Fitting a nanobody to the UPF0122 protein M1R53_03190

A binder for this site on M1R53_03190, a UPF0122 protein from Eubacteriales, faced a mixed chemical problem. The largely helical surface set aliphatic and aromatic side chains beside charged groups, so covering the former meant finding partners for the latter or leaving them in water. All structures and binding effects described here came from computation, and none was measured in an experiment.

Target sequence: MKVLDDYIYIGRLLDFYGSLLTESESKSVDYYYNEDYSLTEIAELLSISRQAVSLNIKRAIDKLKSFEDALKLIEKFEKKKEDKEKLEIIFKGLSSCDDIDEIKGRIKEAEEIIKEM

Starting nanobody: EVQLLESGGGLVQPGGSLRLSCAASGRTSSIYFMAWFRQAPGKERELVSEISDLDFINYADSVKGRFTISRDNSKNTLYLQMNSLKPEDTAVYYCNAIIPRGGIPYHYWGQGTLVTVSS

A model of the two together, with the target as the first chain:
């Protein structure tokens, strides 16, 4: 479900960039994505209209997305995680490898990954 | 504790239009996402369109530009306007509502409404 995947992704944006939002920007989006409150419940908690809650959340989402567009912290984090996993596979393969030329090739591959980290 | 009732299915000629409705009752304020799914004979149930309570909308590629999802919160009703219908749109159409609880999406289903597109 693309809508559910987007719901999870916005939660990740909030984890990385939520501290860059003002308190008023973050209240509604925190309740909605982190506390699973309905728009009606958030409106009651904040003493504002449901329409205002919806607007605040949409604005916060757009701002969070603009932070990732500019800063790429999630993208960079995922690249580092991918590179770490590649290195772990390379090193595990070395422990079972008897061919010196293959060992040299795998070490060179690891060096290239580290160079780009 | 959410009940969904579809209506508006029927027989229509290719190129025709239908409007499906899904009336929601029960704890409707807890619904985050609503969707239309369809299941043609001998095929798996597939997503047609979805809408969030924030009005984020998505369509399957096969229906994009022909179908329009909408909702009326005052009536707790989800709609699917289906235009330029093709024989391959023939299916049982299901309304789906999603309530997340502790990060787990719980699905509620209607009984379905049959749409037949045939000359």
């Amino acid at each position: 479900m693309k809508v559910l995947d987007d719901y999870i992704y916005i939660g990740r944006l909030l984890d990385f960039y939520g501290s860059l939002l003002t308190e008023s920007e973050s209240k509604s989006v925190d309740y909605y994505y982190n506390e699973d409150y309905s728009l009606t419940e958030i409106a009651e908690l904040l003493s504002i209209s449901r329409q205002a809650v919806s607007l605040n959340i949409k604005r916060a989402i757009d701002k969070l997305k603009s932070f990732e567009d500019a800063l790429k912290l999630i993208e960079k984090f995922e690249k580092k995680k991918e590179d770490k996993e590649k290195l772990e596979i390379i090193f595990k393969g070395l422990s079972s490898c008897d061919d010196i030329d293959e060992i040299k090739g795998r070490i060179k591959e690891a060096e290239e990954i580290i160079k780009e980290m | 504790e959410v009940q969904l009732l579809e209506s508006g299915g029927g027989l229509v000629q290719p190129g025709g239009s239908l409007r499906l409705s899904c009336a929601a009752s029960g704890r409707t304020s807890s619904i985050y996402f609503m969707a239309w799914f369809r299941q043609a004979p001998g095929k798996e149930r597939e997503l047609v369109s979805e809408i969030s309570d924030l009005d984020f909308i998505n369509y399957a590629d096969s229906v994009k530009g022909r179908f329009t999802i909408s909702r009326d919160n005052s009536k707790n009703t989800l709609y699917l306007q289906m235009n330029s219908l093709k024989p391959e749109d023939t299916a049982v159409y299901y309304c789906n509502a999603i309530i997340p609880r502790g990060g787990i999406p719980y699905h509620y289903w209607g009984q379905g409404t049959l749409v037949t597109v045939s000359s």

Residues were numbered sequentially along each chain, without an antibody numbering scheme. In the starting model, the binder's Phe33, Phe37, Glu50, Asn58 and Pro105 gathered around the target's N-terminal segment, from Met1 to Tyr7. Binder Tyr32 reached the target loop around Asp36, while Asp53, Leu54 and Phe56, in the binding loop CDR2, covered a patch including target Tyr32, Leu39, Ile57 and Ile61. Each step was compared with the best design up to that point, called the parent sequence.

Step 1 made the change D53H in CDR2, and predicted affinity was lower. Binder Asp53 had hydrogen-bonded to target Tyr32 and rested against that ring and Leu39. The variant could not be placed reliably, so it was only an inference that the bulkier, mostly neutral imidazole was a poor substitute for the carboxylate.

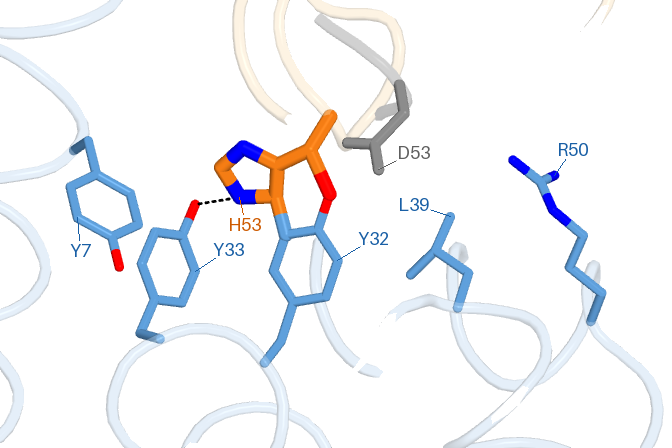
D53H is shown near target Tyr32, Leu39 and Arg50, with the old side chain in gray, the new one in orange and target residues in blue. These views use one predicted model apiece and draw its polar contacts as dashes; some don't hold up in repeat predictions, and the text doesn't count them.

In step 2, L54I reduced predicted binding. Binder Leu54 had nestled among target Tyr32, Leu39, Ser54 and Ile57, with its backbone hydrogen-bonded to Lys58. Isoleucine kept the size and hydrophobicity but branched closer to the backbone, which may have disturbed the fit in this parent sequence. No dependable pose emerged to confirm that.

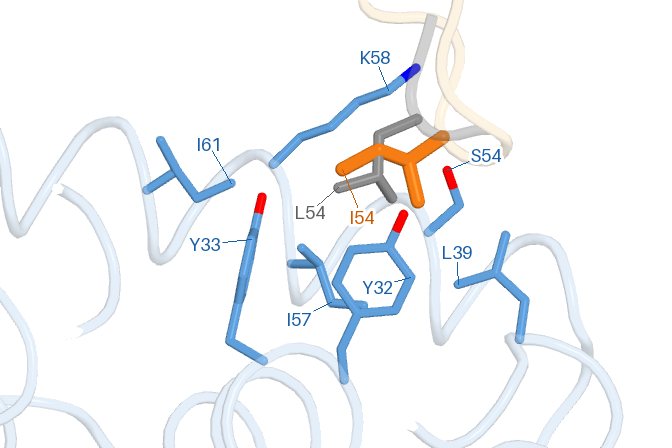
L54I is shown among target Tyr32, Leu39, Ser54, Ile57 and Lys58.

Step 3, Y32E+D53F, was predicted to be damaging. Binder Tyr32 in CDR1 had lain against target Tyr7, Tyr32 and Asp36 and hydrogen-bonded to the backbone of Asp36 and Tyr37. Glutamate replaced that ring with a charge, while phenylalanine at 53 could not form the aspartate's hydrogen bond. The variant's placement was uncertain, and either change could have been responsible.

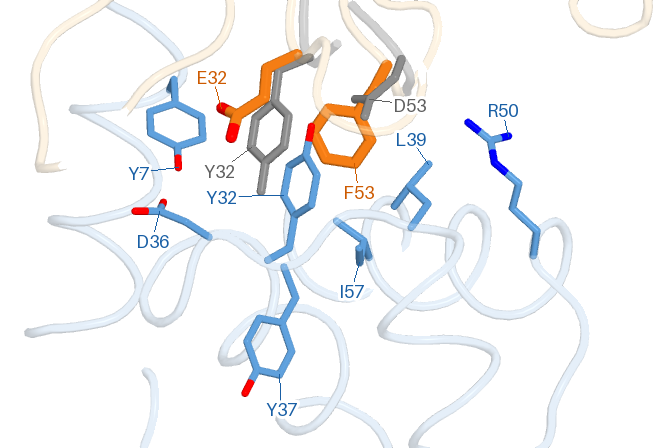
Y32E+D53F is laid onto the earlier pose, beside target Tyr7, Tyr32, Asp36 and Leu39.

For E50D+L54G, in step 4, predicted affinity was lower. Binder Glu50 in CDR2 had hydrogen-bonded to the backbone of target Lys2 and Val3. The shorter aspartate might not have reached those groups, and glycine removed the entire packing side chain at 54. No reliable complex was obtained, and the two effects could not be separated.

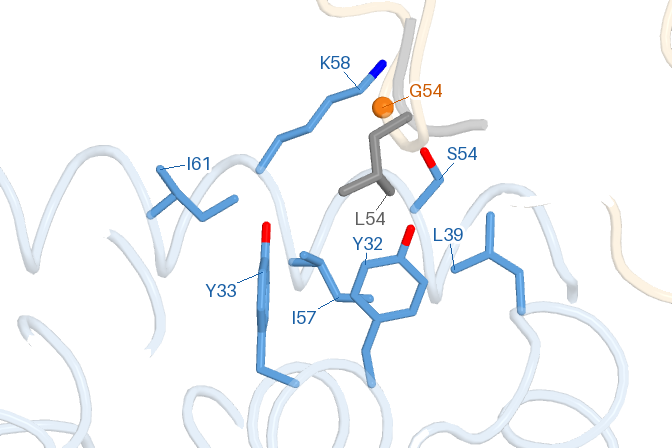
L54G is laid onto the earlier pose, near target Tyr32, Leu39, Ser54 and Ile57.

Step 5 introduced G102R in CDR3, which was expected to enhance affinity. Glycine had only grazed target Asp36, and arginine did the same, so the contacts did not explain the gain. A positive charge near the aspartate, or a less flexible loop, might have helped. The change entered the parent sequence.

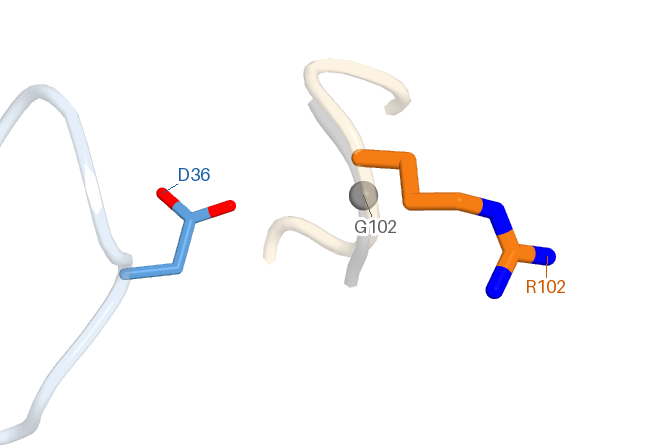
G102R is shown beside target Asp36.

With P100I in step 6, predicted binding was improved. Binder Pro100 in CDR3 had made only glancing contact with target Tyr7 and Asp36, whereas isoleucine settled against the Tyr7 ring. Binder Ile98 also gained contact with target Leu4, and the backbone of binder Gly103 formed a hydrogen bond to Asp36. Removing proline's backbone constraint plausibly let the loop fit more closely. This change was carried forward too.

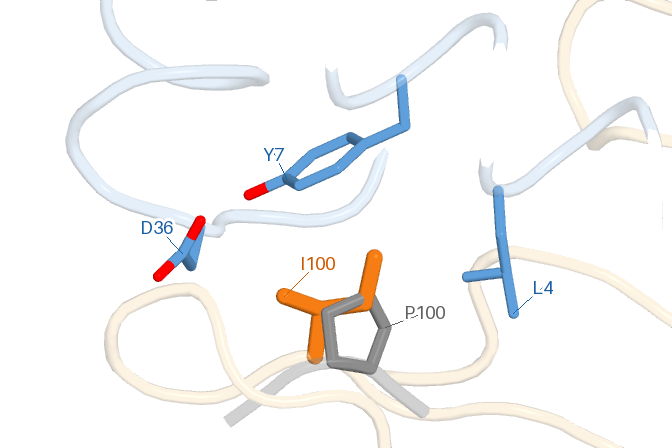
P100I is shown with target Leu4, Tyr7 and Asp36.

Step 7, D53T, was expected to reduce affinity. In the current parent sequence, binder Asp53 lay against target Tyr32 and Leu39 and hydrogen-bonded to Tyr32 and the Leu39 backbone, while its own backbone bonded to target Arg50. Threonine retained only the bond to Tyr32. Together with the histidine result, this suggested that polarity alone could not replace aspartate's shape and charge.

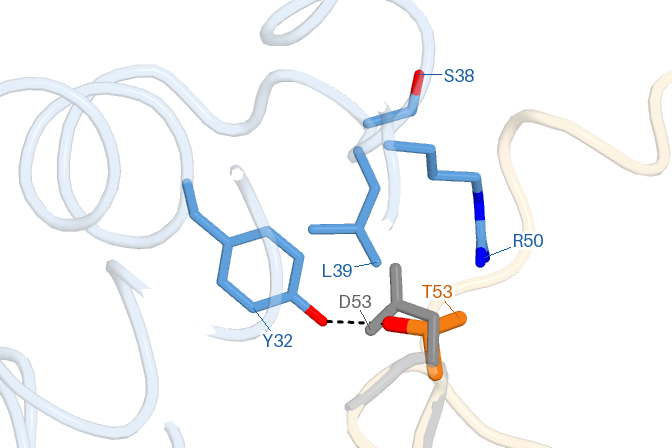
D53T is shown near target Tyr32, Ser38, Leu39 and Arg50.

In step 8, S29T in CDR1 left predicted binding essentially unchanged. Both serine and threonine rested on target Thr40 and hydrogen-bonded to target Ser38 through the binder backbone. That bond did not involve the side chain, which probably explained why an extra methyl group mattered little. The parent sequence kept serine.

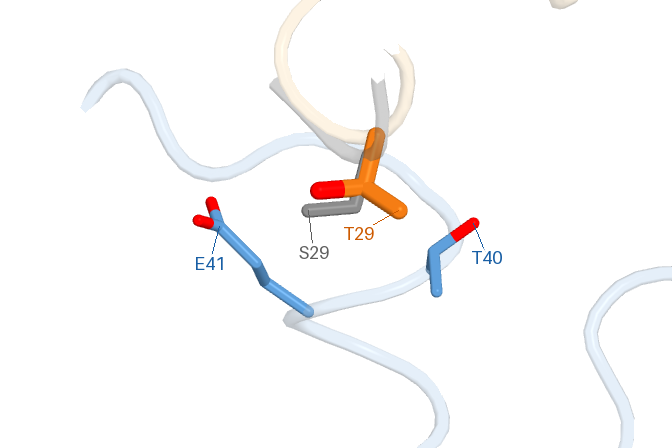
S29T is shown beside target Thr40 and Glu41.

Step 9 combined S29D+F33A in CDR1, and predicted affinity was much higher. Binder Phe33 had contacted target Val3, Leu4 and Tyr7, but alanine reached only Val3. Asp29 gave up the backbone bond to target Ser38 and merely brushed Ser38 and Thr40. Meanwhile, binder Tyr32 lost its packing against target Asp36 and its bonds to the backbone of target Tyr32 and Asp36. Instead it lay against Val3 and bonded to that residue's backbone, and binder framework Leu47 gained contact with target Met1.

Both changed positions thus lost contacts while the design improved. Removing the phenyl ring may have let the target's N-terminal segment seat better, but neither change was tested alone, so the credit belonged to the pair. Both were carried forward.

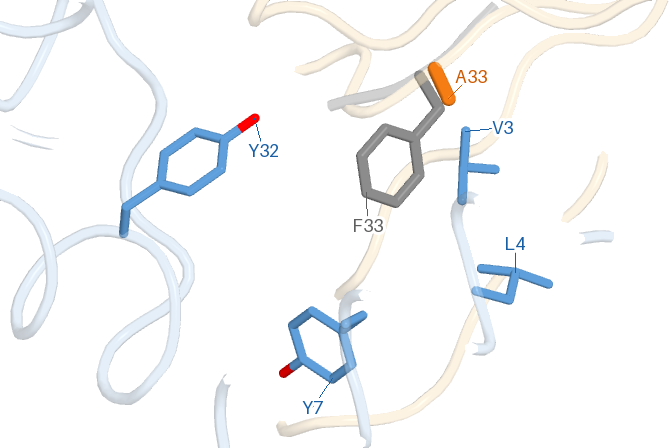
F33A is shown with target Val3, Leu4, Tyr7 and Tyr32.

Step 10, E50L+N58S, was predicted to be severely damaging. Binder Glu50 had lain along target Met1, Lys2 and Val3, bonding to the backbone of the latter two, and binder Asn58 had touched Lys2. Leucine's side chain could not accept hydrogen bonds, and serine offered less reach. With no trustworthy pose and two simultaneous changes, the cause remained unresolved.

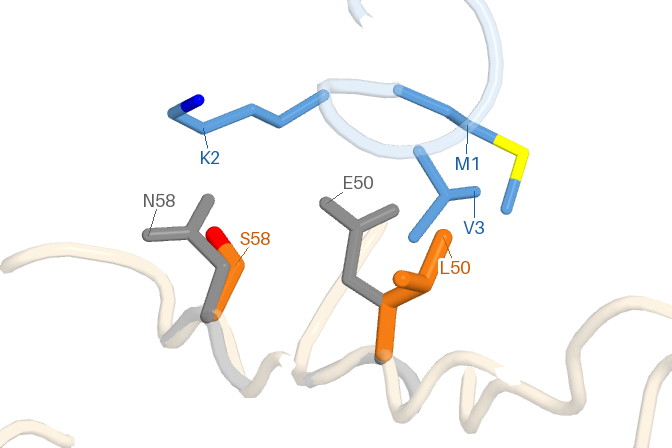
E50L+N58S is laid onto the earlier pose, beside target Met1, Lys2 and Val3.

D29E, in step 11, was predicted to be tolerated, with no clear gain. Either acidic side chain only skimmed target Ser38 and Thr40, so the added methylene apparently found nothing useful at this edge of the interface. Asp29 stayed in the parent sequence.

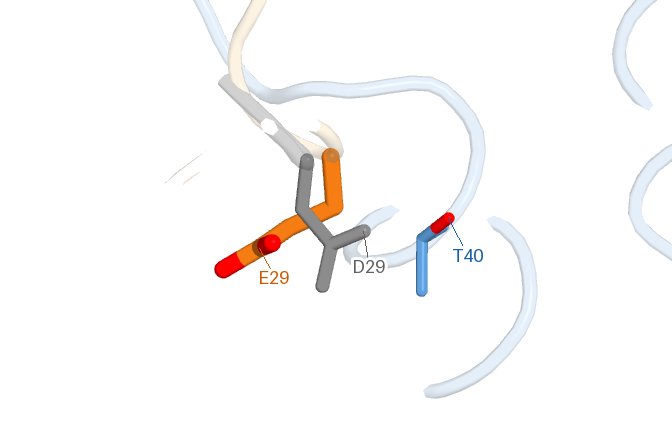
D29E is shown near target Thr40.

Step 12 tried Y32M+S52F, and predicted binding was greatly reduced. Methionine kept the binder tyrosine's contacts with target Val3, Tyr7 and Tyr32 and added Tyr33, but lost the bond to the Val3 backbone. In CDR2, Ser52 had scarcely reached Val3, whereas phenylalanine pressed against target Lys2, Val3 and Asp6. Binder Asp55 gained a salt bridge to target Lys58, while Glu50 lost its packing on Val3. The new ring may have crowded the N-terminal segment, although the methionine could also have been at fault.

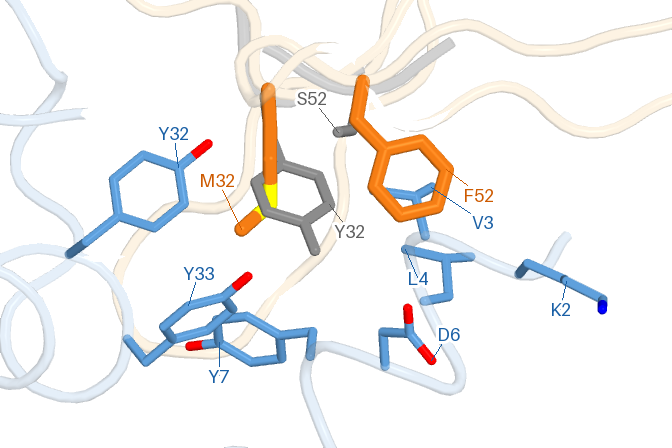
Y32M+S52F is shown with target Lys2, Val3, Asp6, Tyr7, Tyr32 and Tyr33.

For I100W in step 13, predicted affinity was lower. Binder Ile100 had rested on target Tyr7, while tryptophan spread across Leu4, Tyr7 and Asp36, and binder Asp29 gained contact with target Thr40. These added contacts did not account for the loss. One possibility was that CDR3 accommodated the large indole only with some strain.

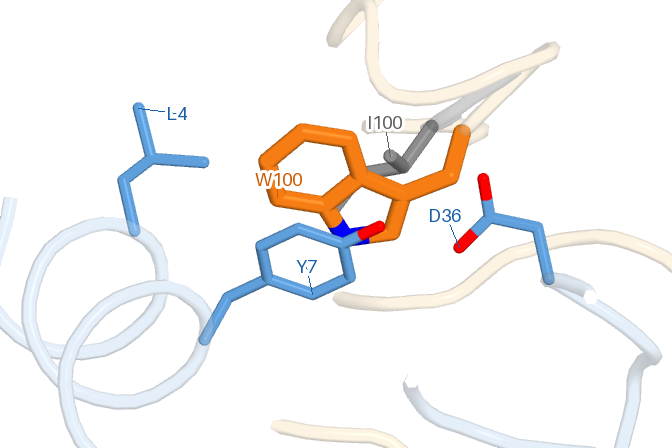
I100W is shown with target Leu4, Tyr7 and Asp36.

Step 14, E50I, was expected to reduce affinity sharply. The glutamate's hydrogen bonds to the backbone of target Lys2 and Val3 disappeared, and the binder adopted a different pose, with Ile50 against target Leu20 and Leu71. This single change supported a reading consistent with the aspartate and leucine variants: a carboxylate long enough to reach the target's backbone NH groups probably anchored the original orientation.

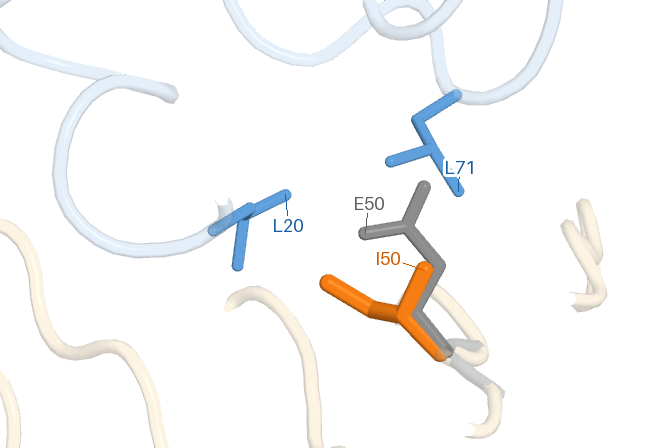
E50I is shown near target Leu20 and Leu71, with the old binder laid onto the new pose.

Step 15 repeated L54I in the current parent sequence, and predicted binding was about unchanged. Isoleucine kept contact with target Leu39 and Ser54 and the backbone bond to Lys58, but lost leucine's contacts with target Tyr32 and Ile57. The same change had been damaging in step 2, so the improvements elsewhere may have made this position more forgiving. Leucine was retained.

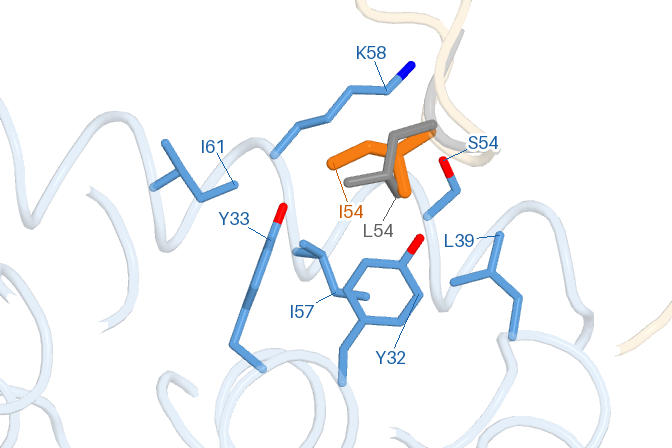
L54I is shown among target Tyr32, Leu39, Ser54, Ile57 and Lys58.

In step 16, Y32F was predicted to be tolerated, without an advantage. Phenylalanine preserved the ring's contacts with target Val3, Tyr7 and Tyr32 but could not bond to the Val3 backbone. Elsewhere, the backbone of binder Asp29 bonded to target Ser38, and binder Ile100 reached target Asp36. The hydroxyl appeared dispensable, or its loss was offset by those gains. The parent sequence kept tyrosine.

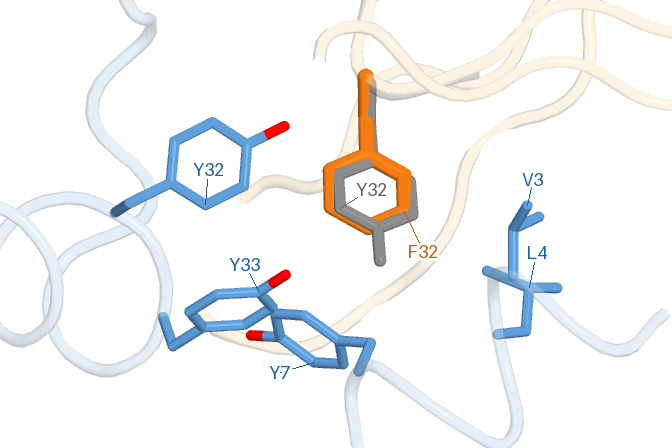
Y32F is shown with target Val3, Leu4, Tyr7, Tyr32 and Tyr33.

The best design overall was the one from step 9, carrying S29D+F33A+P100I+G102R. Its predicted affinity was much higher than that of the starting nanobody, and its interface was modelled with confidence.

Final sequence: EVQLLESGGGLVQPGGSLRLSCAASGRTDSIYAMAWFRQAPGKERELVSEISDLDFINYADSVKGRFTISRDNSKNTLYLQMNSLKPEDTAVYYCNAIIIRRGIPYHYWGQGTLVTVSS

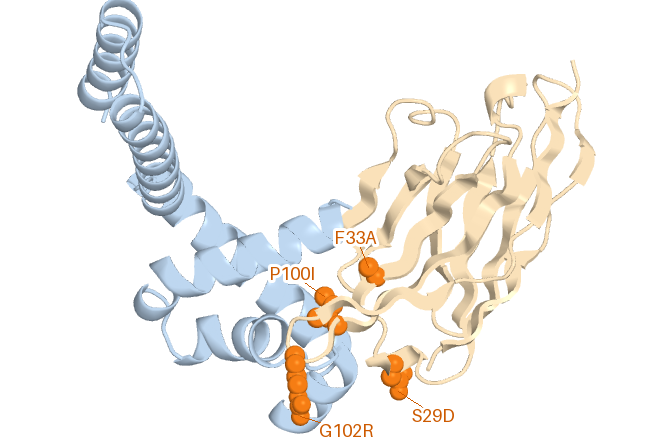
The whole final complex is shown with the target in pale blue, the binder in pale orange and the side chains that differ from the start as orange spheres.

Taken together, the predictions favored a binder that held the target's N-terminal backbone with Glu50 and surrounded the neighboring side chains with hydrophobic groups. Binder Phe37, Leu47 and Ile98 met target Met1, Ile98 and Pro105 met Leu4, and a medium-sized isoleucine at 100 suited Tyr7. An aromatic ring at binder position 32 served with or without a hydroxyl. A small alanine at 33 was favored in combination with an acidic residue at 29, whose length mattered little.

Across the rest of the site, the predictions favored binder Asp53, which formed a salt bridge with target Arg50 in the final model, and an aliphatic residue at 54 against target Leu39, with leucine the safer choice. Arginine was preferred to glycine at 102, although the final hydrogen bonds to target Asp36 came from the backbone of binder Arg102 and Gly103. The changes to avoid were hydrophobic replacements for Glu50, histidine or threonine at 53, tryptophan at 100, and the pairs Y32E+D53F, E50D+L54G and Y32M+S52F. Side chains that fitted the available space appeared to serve predicted binding better than larger ones that simply touched more of the target.